The target is a C2 domain from mouse double C2-like domain-containing protein gamma. The site lies mainly on a β-sheet face, with neighbouring loops and a helix at its margin, and the binder was a nanobody (VHH).

Target sequence: ERGRILLSLCYSSERGGLLVGVLRCVHLAPMDANGYSDPFVRLFLHPSSGKKSKYKTSVRRKTLNPEFNEEFFYAGHREELAQKALLVSVWDYDLGTADDFIGGVQLSGRASGERLRHWRECLGHCDHRLELWH

Starting nanobody: QLQLVESGGGLVQAGGSLRLSCTASGFGAWAGWFRQGPGKEREFVASISRSSGRTYYADSVKGRFTISRDNAKNTLYLQMNSLKSEDTAVYYCATLLSDTDFFQFDFIYDYWGKGTRVTVSS

Modelled complex:
């Protein structure tokens, strides 16, 4: 069974931007012979607009089911952000070598299924937090 | 305009091997392979970084497929071993001009080949 990631989206009318929660992952593929990974998540709101567009979570050690519970903020008008894509990439941290890629998901108006629904519903309404697995 | 041309596709029995080639007028920061199976969305297969030479693979092909390139010939390769029926797809070569950690997402790639068909029979 493939790995999944639990994401929270909410457009905050008070803060004037999109709140993105990276809550946790389950069933990540192991990246080494020991059957463990040290996962972290990179976020990119594409395309960039001169504002902060990239974030990453802290690293969780020795787990295929990390719990992050970290929240990130993308400032902008709802209609402007809706034209962008949220790119989510899960990586395995390695101190002595390059990090390994585990998997990814995009949430955007160009996506399909639950990825499209999540994006559209949260950017179609203010202050409507929705948490979905991807 | 950059042009990419795939070749090497065909019909092969399960357990067999094929080597795909992609000749290009040039490659950007990333060169990669994507595939689209019958009735499925296009999915990431493998990518290689120009600057570091590091390779990355979708979980479904890791250990069976090897991406490589020959800079002198402007050619990208995909060696596919231990083929399975689920590997049946049209395989696309693509290049991404920007150097980014998000190379697994097809819609950001700038130039695409027309694809080469691989059919894996049982």

All structures and binding outcomes described here were computed, and none was measured. Residues are numbered sequentially along each chain, not by an antibody scheme. Each variant was compared with the template, meaning the best design up to that point.

At the start, the binder's CDR3 lay across the sheet, contacting target residues including H46, L87, S89, W91 and F101. Binder D101 and E41 formed salt bridges with target R42 and R115, respectively.

The swap Y56R, at the edge of the binder's CDR2, gave a much poorer predicted binder. The tyrosine had rested against target W91 and F101, whereas the arginine variant could not be placed reliably. A flexible, charged side chain probably suits this aromatic patch poorly.

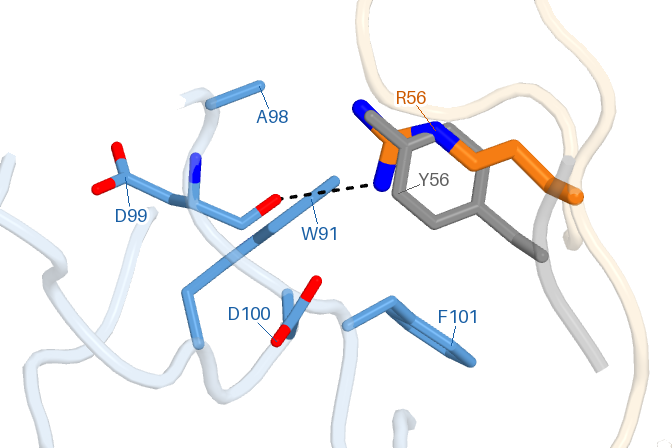
Y56R is shown with the old side chain in gray, the new one in orange and target residues, including W91, D99 and F101, in blue. These views use one predicted model apiece and draw its polar contacts as dashes; the description keeps to bonds found in a majority of the models.

With Q104A in CDR3, computed binding went up sharply. The glutamine had hydrogen-bonded to target S89 and touched target F101, and alanine kept only the latter contact. Meanwhile, binder F103 reached target F101 and binder F105 reached target S89. The smaller residue may have let its aromatic neighbours settle closer, outweighing the lost hydrogen bond. This variant became the template.

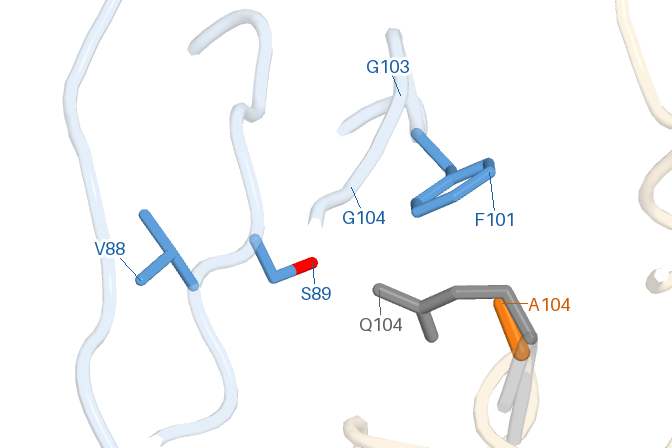
Q104A is shown beside target V88, S89, F101 and G104.

Binder F103M left predicted affinity about the same. Methionine lay against target W91 and F101 just as phenylalanine had, suggesting that a flexible nonpolar chain can stand in for the ring here. The template kept F103.

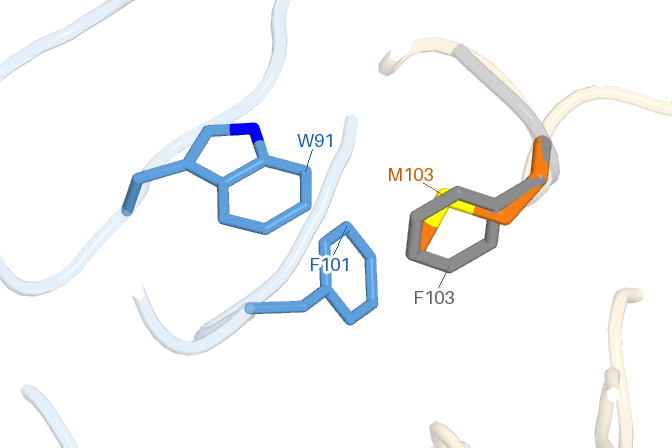
F103M appears with target W91 and F101.

The Y56V variant came out far behind in the prediction. Valine still touched target F101 but no longer reached W91. Binder F102 also lost target S89, and binder F103 lost target F101. A new hydrogen bond from binder R54 to the backbone of target D99 did not compensate. Valine seems too short to span the aromatic patch.

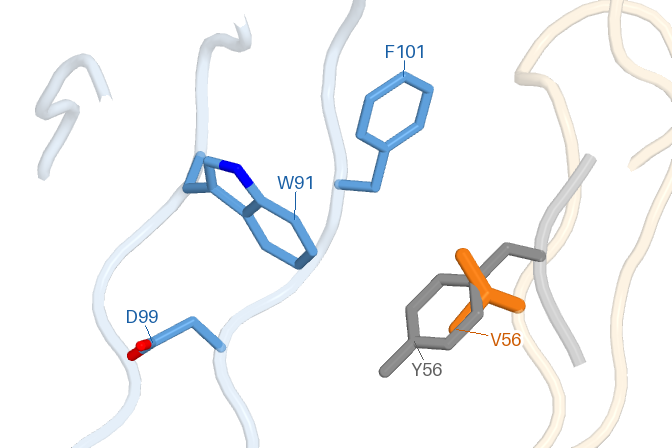
Y56V is drawn with target W91, D99 and F101.

Computed binding fell steeply with I108P in CDR3. Isoleucine had leaned on target H46, and with proline no dependable bound arrangement emerged. Proline restricts the backbone and lacks an amide hydrogen, so it may have distorted the loop.

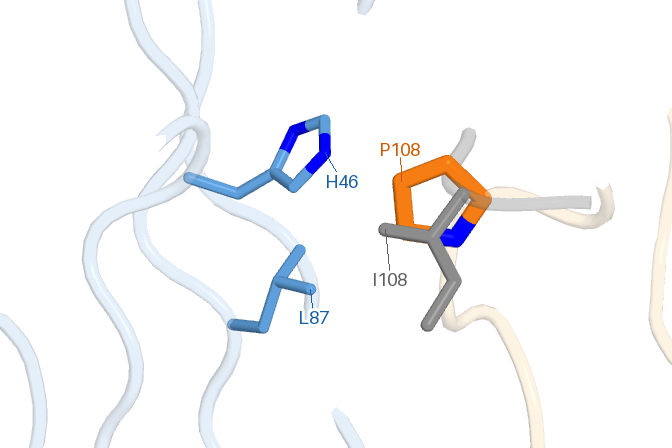
I108P is laid onto the earlier design's pose, next to target H46 and L87.

Predicted affinity was much lower for F105Y, also in CDR3. The phenylalanine had sat across two target strands, against L87, V88 and S89 on one and G104, V105 and Q106 on the other. The tyrosine variant had no trustworthy placement. Its only addition was a hydroxyl, which may have found neither room nor a suitable partner.

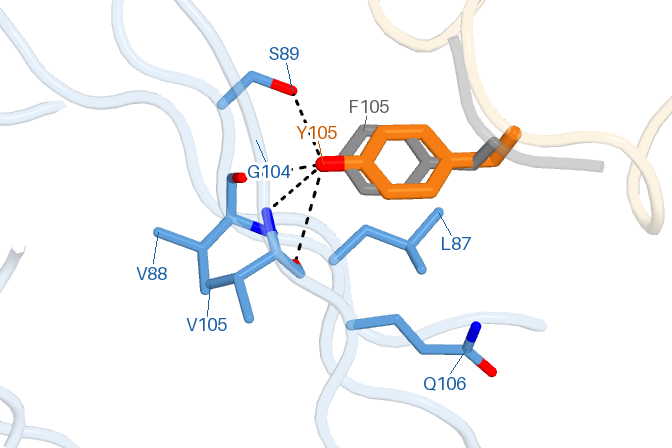
F105Y is shown among target L87, V88, S89, G104, V105 and Q106.

F105H made the nanobody a poorer predicted binder. Histidine stayed against target L87, V88 and G104 and formed hydrogen bonds to the V88 backbone and to S89, but it lost V105 and Q106. The polar bonds apparently did not repay the reduced nonpolar coverage and the cost of taking histidine out of water.

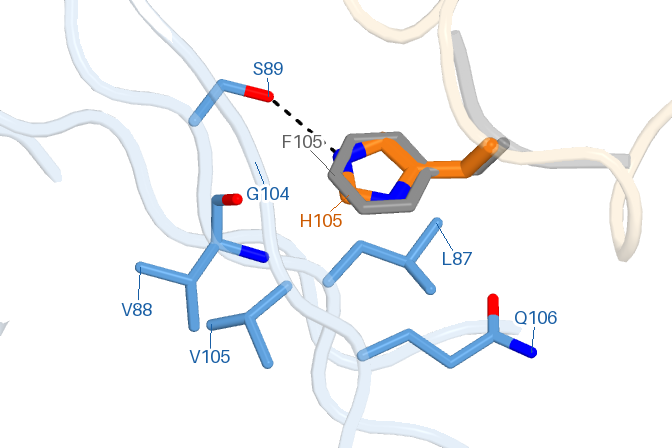
F105H appears with target L87 to S89 and G104 to Q106.

The binder swap F105W came out far behind the template in the prediction. Phenylalanine's fit across the two strands gave way to a complex too uncertain to read. Tryptophan's double ring may be too bulky for that space.

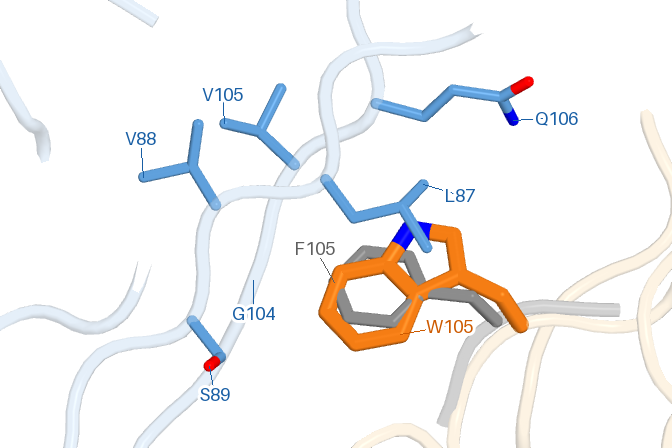
F105W is drawn with target residues including L87, S89, G104 and Q106.

With binder Y56M, computed binding went down. Methionine held on to target W91 but lost F101, while binder R54 gained a hydrogen bond to the backbone of target D99. The drop was milder than with valine, which suggests that reaching W91 matters, though tyrosine covered both rings.

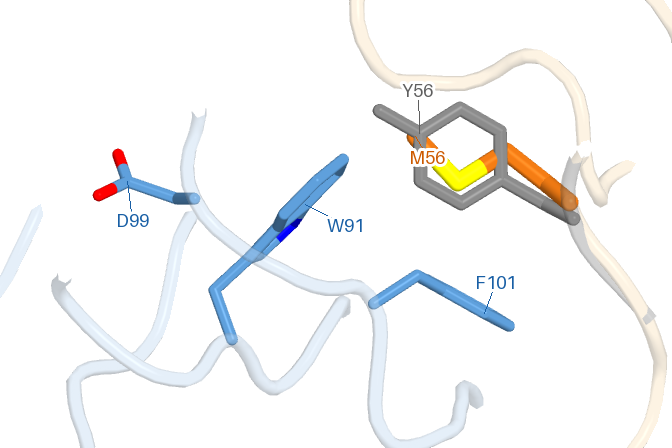
Y56M is shown near target W91, D99 and F101.

The F105I variant was a far poorer predicted binder. It could not be positioned with any certainty, so no new contacts could be compared with phenylalanine's. Hydrophobicity alone seems insufficient here, perhaps because a branched chain cannot lie over target G104 as a flat ring can.

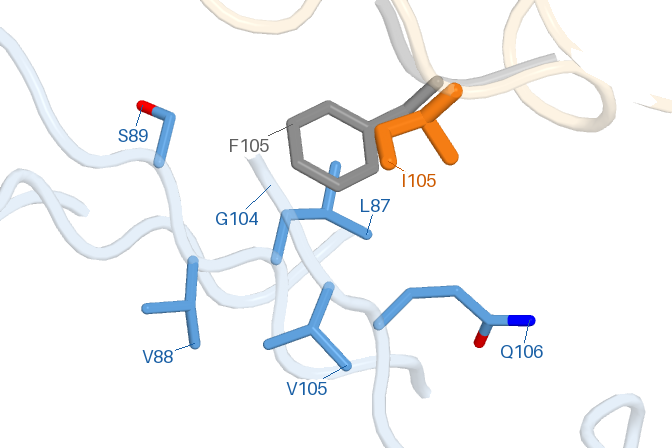
F105I appears beside target L87, V88, S89, G104, V105 and Q106.

Predicted affinity was higher with binder I108L. Leucine touched target H46 as isoleucine had, while binder F102 lost a contact with target K54 and binder F105 lost one with target S89. These contacts do not explain the gain. One possibility is that leucine, which branches farther from the backbone, constrains the loop less than isoleucine or proline does. The swap joined Q104A in the template.

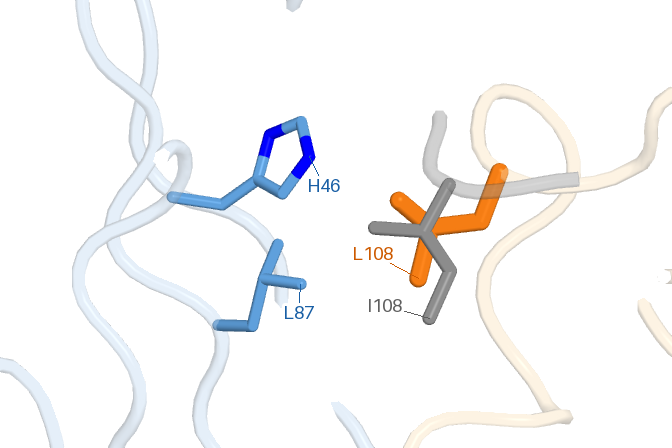
I108L is drawn with target H46 and L87.

R50K, in CDR2, came out about level with the template in the prediction. Neither arginine nor lysine made lasting contact with the target, and the positive charge was preserved, which probably explains the lack of effect. The template retained R50.

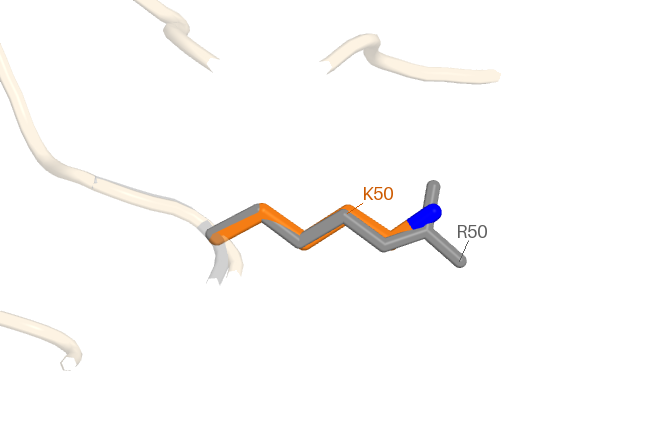
R50K is shown with no target residue close enough to be drawn.

Binder Y56T lowered computed binding greatly. Like valine, threonine kept target F101 and lost W91. The two have similar short, branched shapes, so the result again points to inadequate reach, which threonine's hydroxyl did not remedy.

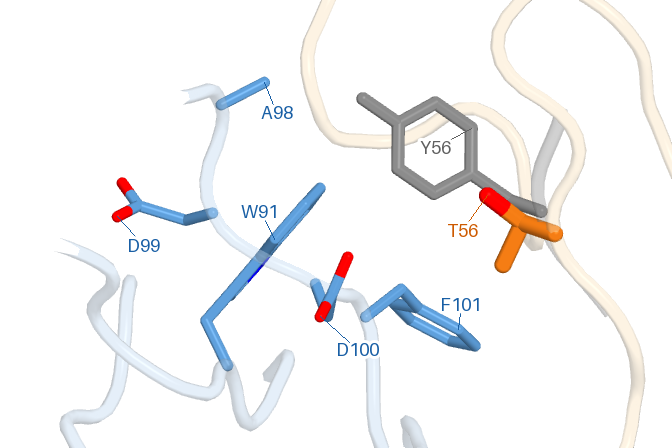
Y56T appears with target W91 and A98 to F101.

F107I, in CDR3, gave a better predicted binder. Phenylalanine had contacted target H46, L87, Q106 and R110, and isoleucine kept only H46 and L87. Elsewhere, binder E41 gained a hydrogen bond to the backbone of target S112, and binder F102 and F105 recovered target K54 and S89, respectively. Less bulk here may have helped the rest of the interface to seat. The swap was carried into the template.

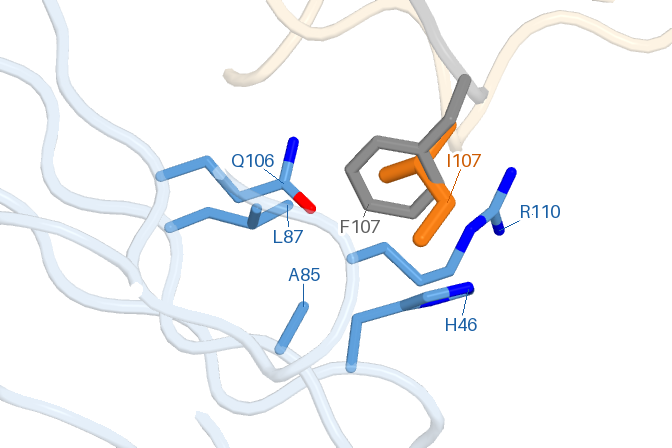
F107I is shown with target H46, A85, L87, Q106 and R110.

For binder A104L, predicted affinity was much lower. Leucine kept alanine's contact with target F101 and added target G104, but binder F105 lost target S89. Together with the glutamine comparison, this suggests that a larger side chain here crowds the loop against the sheet, even when it makes contacts of its own.

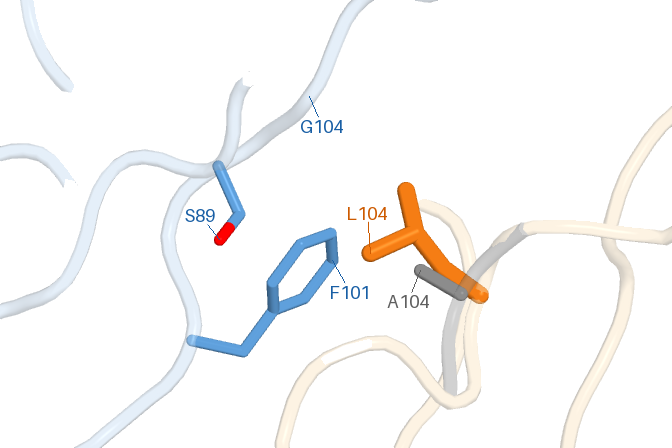
A104L is drawn beside target S89, F101 and G104.

The best design overall combined Q104A, I108L and F107I. It was a far better predicted binder than the starting nanobody, and its interface was modelled with confidence.

Final nanobody: QLQLVESGGGLVQAGGSLRLSCTASGFGAWAGWFRQGPGKEREFVASISRSSGRTYYADSVKGRFTISRDNAKNTLYLQMNSLKSEDTAVYYCATLLSDTDFFAFDILYDYWGKGTRVTVSS

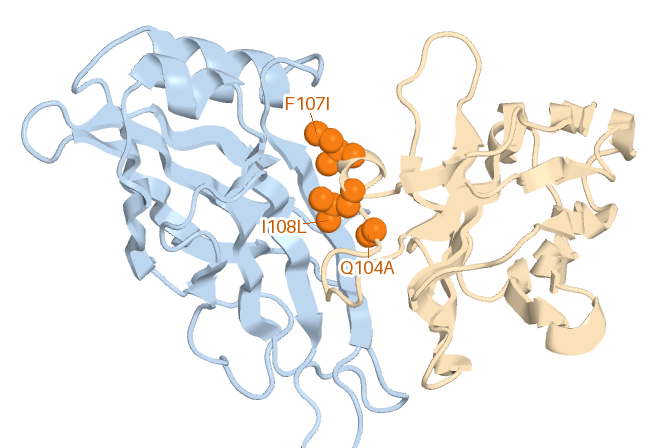
The whole final complex is shown with the target in pale blue, the binder in pale orange and the side chains that differ from the start as orange spheres.

Against this target, the predictions favor a largely nonpolar CDR3 fitted closely to the sheet. Binder position 105 did best as phenylalanine, lying over target L87 to S89 and G104 to Q106, and position 56 did best as tyrosine, bridging target W91 and F101. Binder 103 met that same aromatic pair about equally well as phenylalanine or methionine. The predictions also favor a small alanine at binder 104, with isoleucine at 107 and leucine at 108 against target H46 and L87.

Binder F102 spread over the sheet around target R42, F44 and L87, binder F44 touched target F101, and binder D101 and E41 kept their salt bridges to target R42 and R115. These positions were never varied, so their preferences remain untested.

The predictions argue against bulk at binder 104, proline at 108, short or positively charged residues or methionine at 56, and any of the tested replacements for F105, including other aromatics. An extra hydrogen bond or contact was no guarantee of higher predicted affinity, and side-chain size and shape appeared to matter more.